Interviewer: The target is the ribonuclease P protein component from Clostridium perfringens: MLLSLRKNNEFRTVYRRGKSYANDLLVLYVYPNRKNVTKDGERFNKVGVSVSKKVGKSVVRSRVKRLILENYRLNSSELKEGYDFVFIARVAINGKDFKQVGKAMNNLIKKAGLRDNEKIVHSND

The starting binder is an antibody Fv, with heavy (HC) and light (LC) chains each numbered sequentially: VH: QVQLQESGPGLVKPSQTLSLTCSFSGFSRRFSKFGVGWIRQPSGKGLEWLAYILRKTLPSYNPSLKSRLTISKDTSKNQVSLKITSVTAADTAVYFCARMLGSIFDYWGQGTLVTVSS VL: DIQMTQSTSSLSASVGDRVTITCRASQRIYGYLAWYQQKPGKAVKLLIYYNSVLLSGVPSRFSGSGSGTDYTLTISSLQQEDFATYFCQQYATLPLTFGQGTKLEIK

Predicted starting complex, target first:
């Protein structure tokens, strides 16, 4: 289950205060949010997706959103925690497949230094 | 490399509580971050999802068994447990635990047979 | 609940054959479908997720396709090690549900 940004003000805060990273397909905003902590002290992430009308009609935008969210879900357990993320689809994403969106997303995750490196070093990873 | 092993009682009498444990070793990530699910398979039949737990406190249950199921996660022991109350012969099955990748199961244990019989 | 139906419980085929296994959902699942392989005495293996994405290490002879309610697993050239039972699973909504399985047997 993904924790999502739901309110416009949550997106606006991330845009205003977050750092951005971009490639041909996506823009990623990253905002460290100290409030992303459970009562038990567990840090968590929230994700939002923005797909403008410039990307395509409603059916296209829904497909793009699903591709972004499913690719994010596959990466989510490996990411540093305590952040709000917003992925913005760029026009060039229209017509791309699951793996192409995944490569673009992994590129941004790498640029932003978001992977939890504590577990990658060992062969048991 | 991740290793999962189910353990259970083998034989349980009707009306008793079935307790199952899934033990994890070789983690590449924090155990508290992993989702774990339980799936069962009665002899010669298909797979039935029972429950999963995404973090320490986020369980989901199959509604068909919800009142009888309890799933919990013990991060100090790297274990996930499942209890099924008031068992009947219909609960006889091979029980699998599996690591979750999103909402799918990318790494499964070998399974443990539980027989409910007098 | 979304019911998953594999209309064929058993298929017979020979090594080298092209095999297609079908799975139908009772509602649209938008490609949120996975395929699993089960052999006696071995752990269940995930083959395909999100309709058509092969898990790393799965041979390229396996492919998934479909849309809406109708989905297929195809093995383009059957190998000896592919004789197994195959299950589909939807993950569009809870509860997670599986097809009843299709057993692939040697002819």
């Amino acid at each position: 289950m993904l924790l999502s940004l739901r309110k416009n003000n949550e997106f606006r805060t991330v845009y205003r205060r977050g750092k951005s990273y971009a490639n041909d397909l996506l823009v990623l905003y990253v905002y460290p949010n100290r409030k992303n902590v459970t009562k038990d002290g567990e840090r968590f992430n929230k994700v939002g997706v923005s797909v403008s009308k410039k990307v395509g009609k409603s059916v296209v935008r829904s497909r793009v959103k699903r591709l972004i969210l499913e690719n994010y879900r596959l990466n989510s357990s490996e990411l540093k925690e305590g952040y709000d993320f917003v992925f913005i689809a760029r026009v060039a994403i229209n017509g791309k497949d699951f793996k192409q969106v995944g490569k673009a997303m992994n590129n941004l995750i790498k640029k932003a230094g978001l992977r939890d490196n504590e577990k990658i070093v060992h062969s048991n990873d | 490399q991740v290793q999962l092993q189910e353990s259970g009682p083998g034989l349980v009498k009707p009306s008793q509580t079935l307790s199952l444990t899934c033990s994890f070793s070789g983690f590449s990530r924090r155990f508290s971050k992993f989702g774990v699910g339980w799936i069962r398979q009665p002899s010669g039949k298909g797979l039935e999802w029972l429950a999963y737990i995404l973090r320490k406190t986020l369980p989901s249950y199959n509604p068909s068994l919800k009142s009888r199921l309890t799933i919990s996660k013990d991060t100090s022991k790297n274990q996930v447990s499942l209890k099924i109350t008031s068992v009947t012969a219909a609960d006889t099955a091979v029980y699998f635990c599996a690591r979750m990748l999103g909402s799918i199961f990318d790494y499964w244990g070998q399974g443990t047979l539980v027989t409910v019989s007098s | 609940d979304i019911q998953m139906t594999q209309s064929t419980s058993s298929l017979s085929a020979s090594v080298g054959d092209r095999v297609t296994i079908t799975c139908r959902a009772s509602q649209r699942i938008y490609g949120y479908l996975a395929w699993y392989q089960q052999k006696p005495g071995k752990a269940v293996k995930l083959l395909i997720y999100y309709n058509s994405v092969l898990l790393s290490g799965v041979p390229s002879r396996f492919s998934g396709s479909g849309s809406g309610t109708d989905y297929t697993l195809t093995i383009s050239s059957l190998q000896q090690e592919d004789f197994a039972t195959y299950f589909c699973q939807q993950y569009a909504t809870l509860p997670l549900t599986f097809g009843q399985g299709t057993k692939l047997e040697i002819k």

How does it sit?

Designer: All structures and binding outcomes here are computed, and none has experimental support. LC Y30, Y32, Y49, Y50 and V53 cover a helical surface formed by target R66, L67, E70, L74 and F98. LC Y91 hydrogen-bonds to target E70, and HC L101 rests against target L74. Among the target's loops, HC R30 meets K119, HC L54 meets M1 and HC K56 meets E42, while HC K33 lies against E81 and forms a salt bridge with D116.

Interviewer: What do HC R30->P, R55->K and T57->S do together?

Designer: The design is predicted to bind slightly more tightly and becomes the reference, the best so far, on which new substitutions are made. In CDR-H1, proline gives up the contact with target K119. In CDR-H2, where arginine only grazed target L3 and F44, HC K55 lies against target E42 and pairs with E81, suiting that acidic patch. HC S57 makes only light contacts. The pose also shifts, so no single substitution gets the credit.

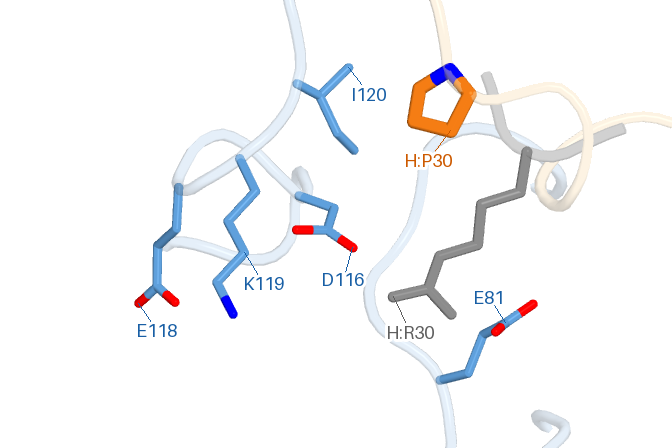
HC R30->P near target D116, E118 and K119, with the old side chain gray, the new one orange and target residues blue. Dashes in these pictures mark polar contacts in a single prediction; some don't hold up in repeat predictions, and the text doesn't count them.

Interviewer: And HC R29->T, in CDR-H1?

Designer: Predicted binding is about the same, so the reference stays. A salt bridge with target E78 gives way to contact with target S77. New backbone hydrogen bonds from HC V2 and S28 may offset the loss.

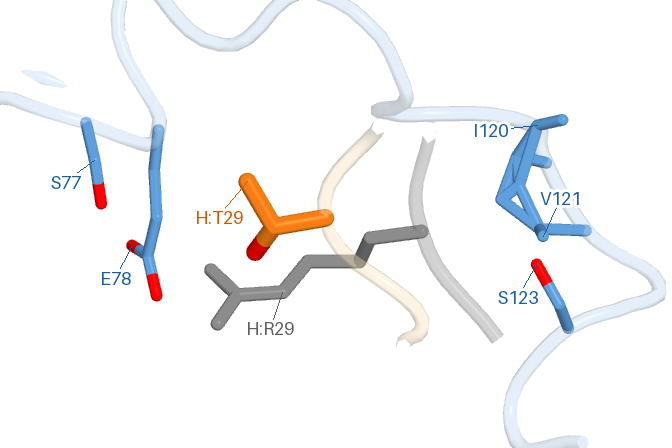
HC R29->T beside target S77 and E78.

Interviewer: What about HC L54->F and L58->N with LC Y32->N?

Designer: That combination is predicted to bind far more weakly. In the reference, HC L54 grazes target M1, HC L58 has no stable contact, and LC Y32 lies against target R66 and E70. The variant has no reliable pose to show which change matters.

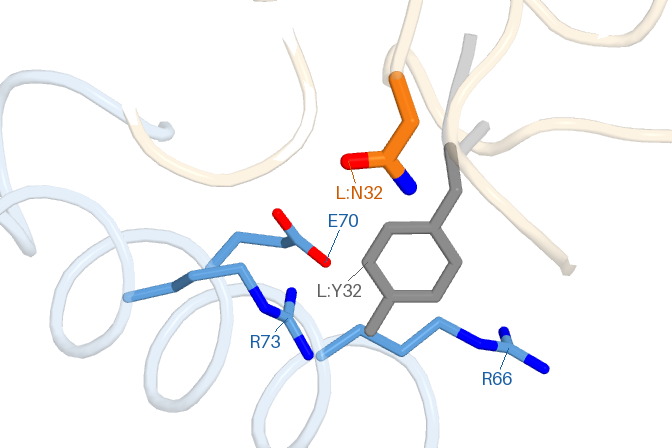
LC Y32->N with target R66, E70 and R73.

Interviewer: And HC L54->F alone?

Designer: It too is predicted to bind far more weakly, with no dependable pose, so it could account for the previous result. Although leucine hardly reaches target M1, this CDR-H2 site may lack room for an aromatic ring.

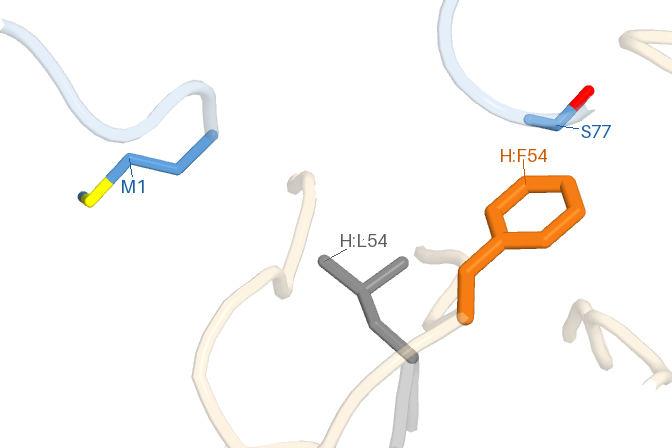
HC L54->F with target M1 and S77.

Interviewer: How does HC R29->V with Y107->R fare?

Designer: The pair is predicted to bind much more weakly. Valine trades the salt bridge with target E78 for contact with target V121. In CDR-H3, arginine hydrogen-bonds to the backbone of target D125, where tyrosine had no lasting partner. Threonine lost the same bridge harmlessly, so that loss alone does not explain the drop.

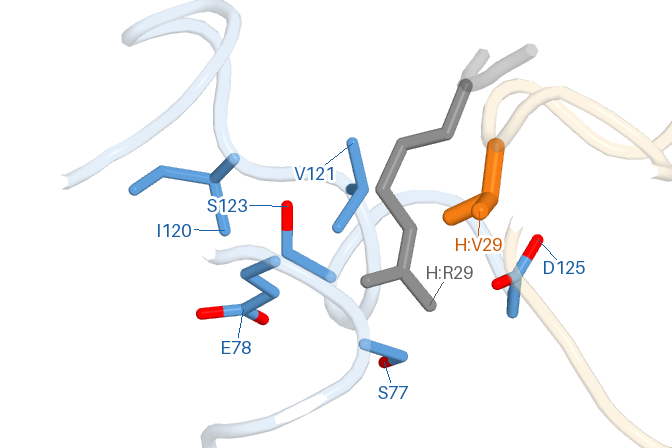
HC R29->V near target E78, V121 and D125.

Interviewer: What happens with LC Y91->H, in CDR-L3?

Designer: With histidine, the Fv is predicted to bind more weakly. Tyrosine presses against target E70 and hydrogen-bonds to it, whereas histidine only brushes target E70 and M1. The shorter side chain probably cannot reach the carboxylate as well.

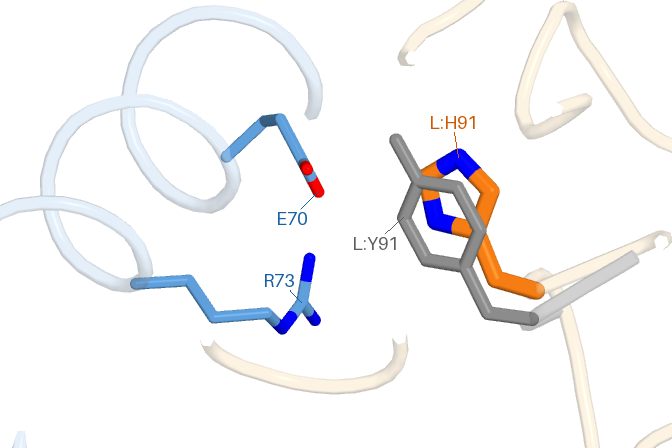
LC Y91->H beside target E70 and R73.

Interviewer: And HC S103->L, in CDR-H3?

Designer: This variant is predicted to bind far more weakly. Serine lightly touches target M1 and R73, and leucine leaves no trustworthy pose. A bulky hydrophobic group may be a poor fit beside that arginine.

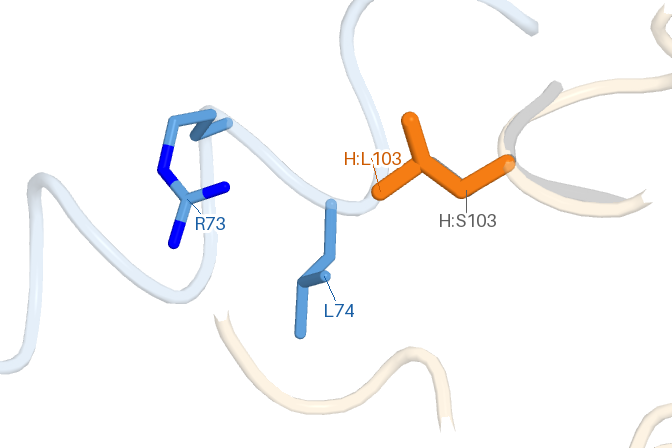
HC S103->L near target R73 and L74, with the old binder laid onto the new pose.

Interviewer: What about HC S103->E with LC V53->N?

Designer: The result is predicted to bind more weakly. Glutamate, like serine, only skims target M1 and R73. In CDR-L2, asparagine keeps valine's contact with target F98, though a polar amide may suit that ring less. The pose moves, and LC Y91 loses target E70 while LC L94 loses target M1. Either substitution could be responsible.

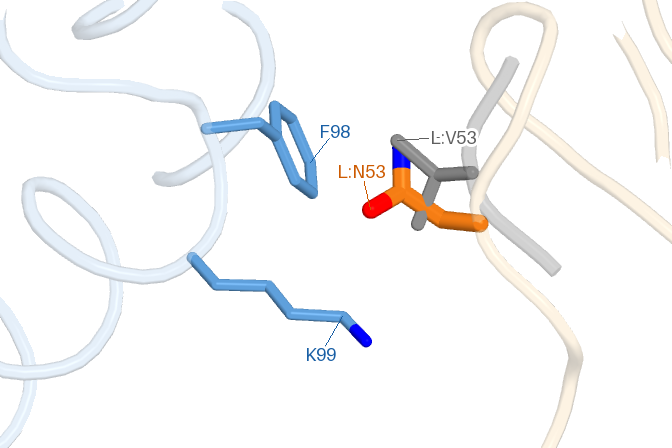
LC V53->N beside target F98 and K99.

Interviewer: Suppose HC L54->F, L58->N and S103->L are combined?

Designer: The Fv is again predicted to bind far more weakly. Light contacts with target M1 and R73 give way to an uncertain pose. Both the phenylalanine and the new leucine are harmful alone, and HC N58 brings no rescue.

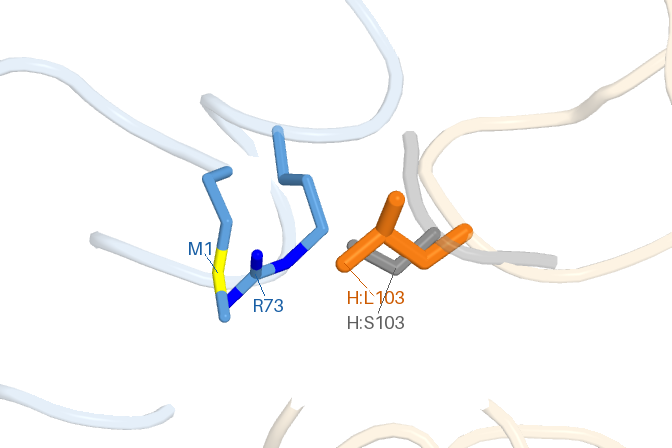
HC S103->L with target M1 and R73.

Interviewer: How about HC R29->Q, K33->Q and I104->W?

Designer: This design is predicted to bind much more weakly and cannot be placed reliably. The glutamines remove the charges that pair HC R29 with target E78 and HC K33 with target D116. That lysine also hydrogen-bonds to the backbone of target L79, so its loss is a plausible cause. So is tryptophan's bulk at HC position 104, where isoleucine had no regular contact.

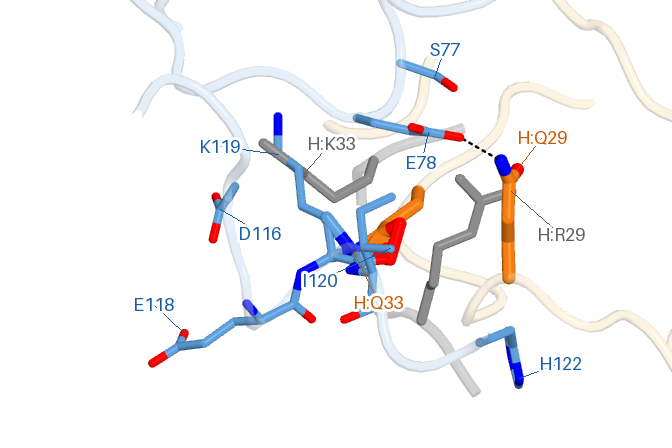
HC K33->Q and R29->Q near target E78, D116 and E118.

Interviewer: What does the reversal HC K55->R do?

Designer: With arginine back, the design is predicted to bind more weakly. The salt bridge with target E81 survives, but the pose shifts, contact with target E42 goes, and HC K33 no longer nestles against target D116. Lysine's shape seems to matter beyond its charge.

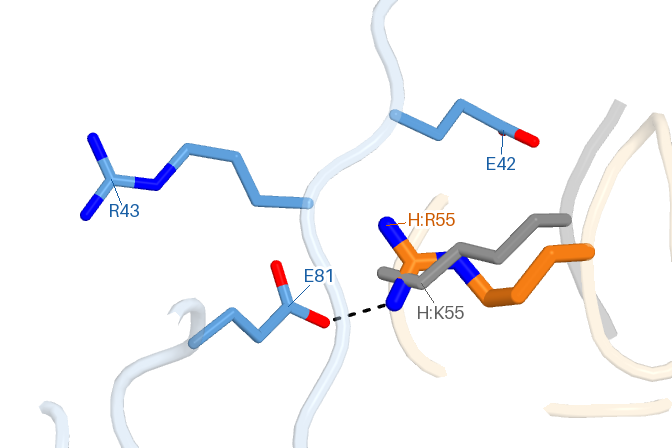
HC K55->R with target E42, R43 and E81.

Interviewer: And next door, HC K56->R?

Designer: That variant is predicted to bind far more weakly. HC K56 lies along target E42 and makes a backbone hydrogen bond with it, while arginine yields no settled pose. The charge is unchanged, so the broader guanidinium group may fit badly.

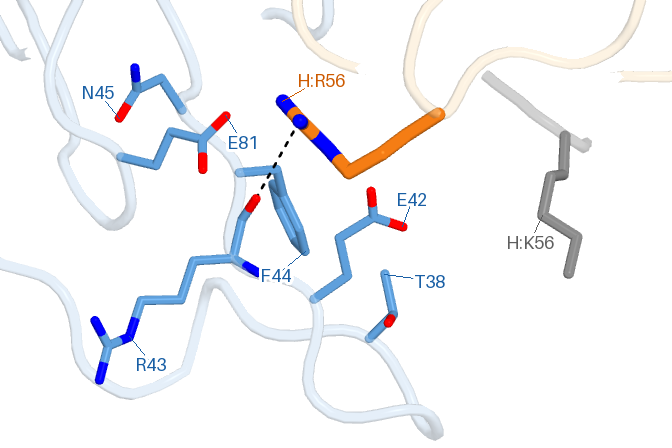
HC K56->R near target E42, R43 and E81, with the old binder laid onto the new pose.

Interviewer: What comes of HC G102->R?

Designer: The Fv is predicted to bind far more weakly, and its placement becomes uncertain. Glycine sits just within reach of target R73. Arginine might crowd the site, repel that positive charge or distort CDR-H3.

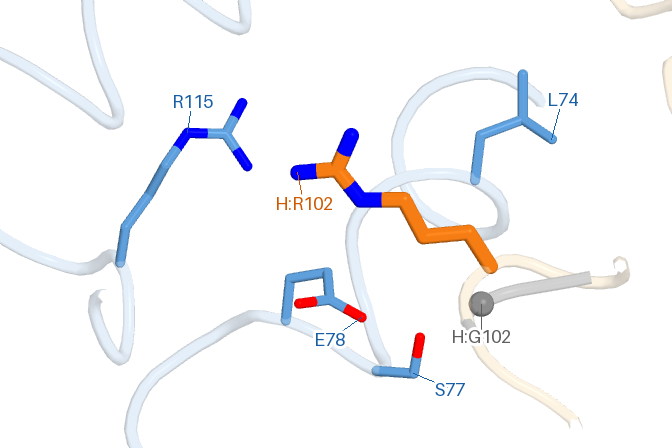
HC G102->R near target L74, S77 and E78, with the old binder laid onto the new pose.

Interviewer: What about HC P30->K with LC Y32->N?

Designer: This pair is predicted to bind slightly more tightly and becomes the reference. Lysine forms a salt bridge with target E118, where proline had no stable partner. In CDR-L1, the smaller asparagine keeps target E70 but lets go of R66. HC Y52 gains a hydrogen bond to the backbone of target M1, while LC Y91 loses target E70. The gains seem to narrowly outweigh the losses, though the trial isolates neither substitution.

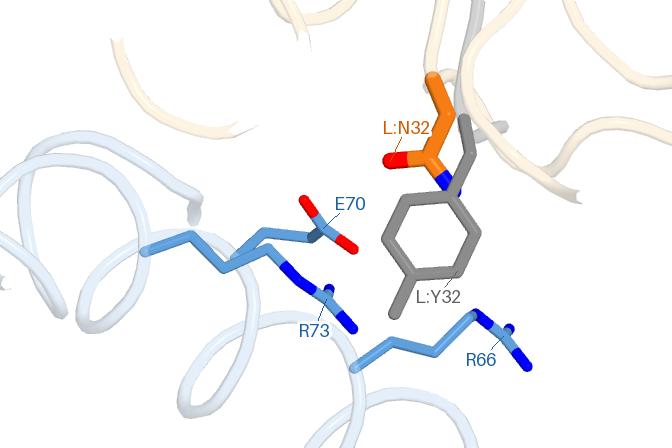
LC Y32->N beside target R66, E70 and R73.

Interviewer: And HC L54->I?

Designer: With isoleucine, the design is predicted to bind more tightly, making it the new reference. Leucine had come to rest against target M1, and isoleucine only grazes it, so the contacts do not explain the gain. Branching nearer the backbone may help shape CDR-H2.

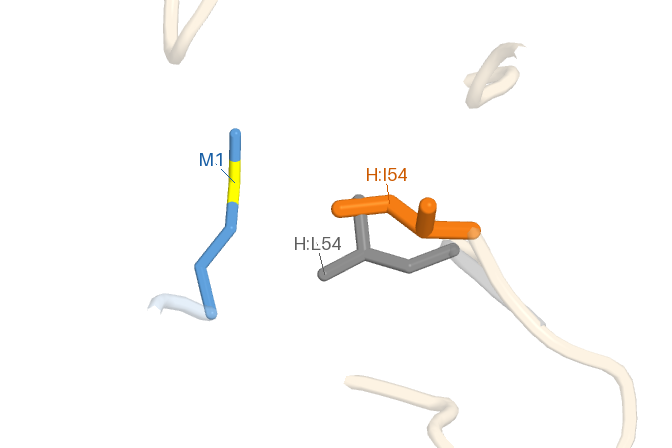
HC L54->I beside target M1.

Interviewer: How do LC Y50->W and V53->Y fare?

Designer: The variant is predicted to bind far more weakly, with no credible pose. In the reference, LC Y50 covers target L67, E70 and F98, and LC V53 meets target F98 and K99. Enlarging both may overfill a close fit against the helices.

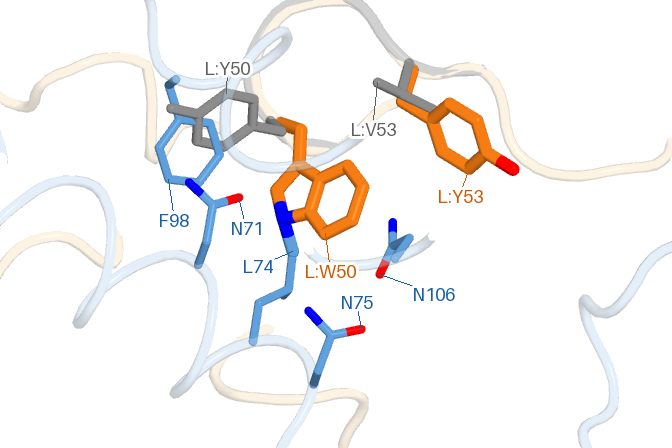
LC Y50->W and V53->Y near target L74 and F98, with the old binder laid onto the new pose.

Interviewer: What about HC L58->K and M100->L with LC N32->Y?

Designer: Together they give an Fv that is predicted to bind much more weakly. Beforehand, HC L58 brushes target L3, HC M100 has no persistent contact, and LC N32 lies against target E70. Afterwards the pose is unreliable. Earlier references carried LC Y32, which casts suspicion on the HC substitutions without settling it.

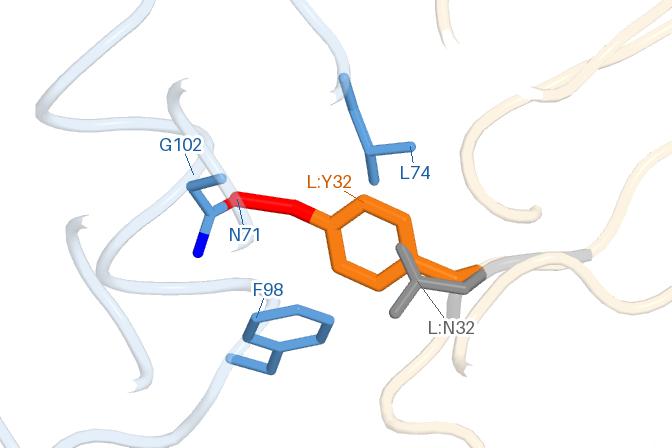
LC N32->Y with target N71, L74 and F98, with the old binder laid onto the new pose.

Interviewer: And HC K30->V?

Designer: It is predicted to bind far more weakly, without a clear pose. Lysine only skims target E118 in this reference, and proline was tolerated earlier, so lost charge is an incomplete explanation. Valine may disturb the shape of CDR-H1.

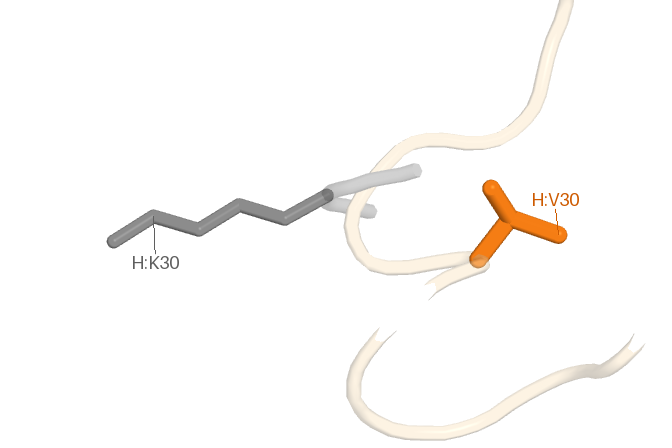
HC K30->V, with the old binder laid onto the new pose and no target residue close enough to draw.

Interviewer: What does HC S103->D do?

Designer: Predicted binding is essentially unchanged, so serine stays. Aspartate turns faint contacts into a salt bridge with target R73 and a hydrogen bond to the backbone of target M1. However, the pose shifts, and HC K33 loses its bridge to target E81 and its close fit against D116. Gains here and elsewhere appear to cancel against those losses.

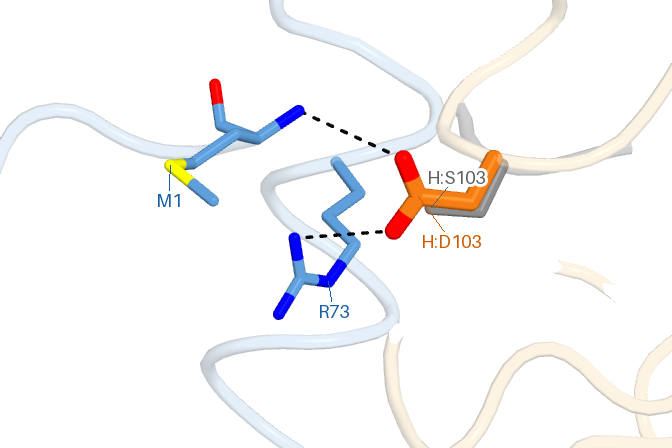
HC S103->D beside target M1 and R73.

Interviewer: Which design is best overall?

Designer: The one carrying HC R30->K, L54->I, R55->K and T57->S with LC Y32->N. It is predicted to bind far more tightly than the start, with moderate confidence in the modelled interface. Its sequence is: VH: QVQLQESGPGLVKPSQTLSLTCSFSGFSRKFSKFGVGWIRQPSGKGLEWLAYIIKKSLPSYNPSLKSRLTISKDTSKNQVSLKITSVTAADTAVYFCARMLGSIFDYWGQGTLVTVSS VL: DIQMTQSTSSLSASVGDRVTITCRASQRIYGNLAWYQQKPGKAVKLLIYYNSVLLSGVPSRFSGSGSGTDYTLTISSLQQEDFATYFCQQYATLPLTFGQGTKLEIK

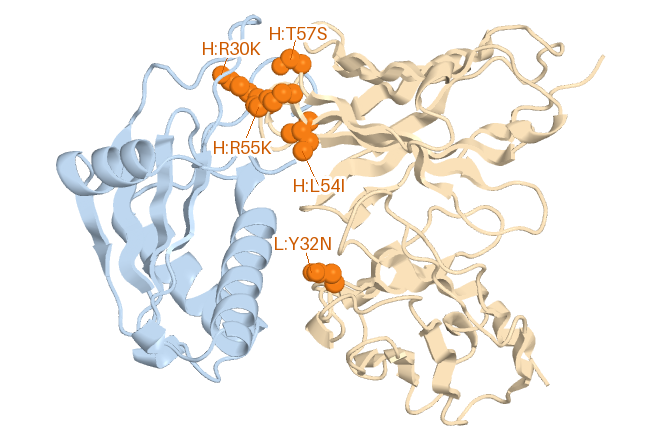
The final complex, with the target pale blue, the binder pale orange and side chains that differ from the start as orange spheres.

Interviewer: So what does this target want from a binder?

Designer: The predictions favor lysines at HC positions 33, 55 and 56, facing the acidic target residues E42, E81 and D116. Against the target's helices, they favor keeping HC L101 and LC Y30, Y49, Y50 and V53, whose aromatic and aliphatic side chains cover target R66, L67, E70, L74 and F98. LC N32 is enough to keep a contact with target E70. They also prefer isoleucine at HC 54, lysine over valine at HC 30, glycine at HC 102, and serine or aspartate at HC 103.

They disfavor arginine at HC 55, 56 or 102, phenylalanine at HC 54, leucine at HC 103, histidine at LC 91, and enlarging LC 50 and 53 together. A new salt bridge need not improve predicted binding when existing contacts are lost along the way.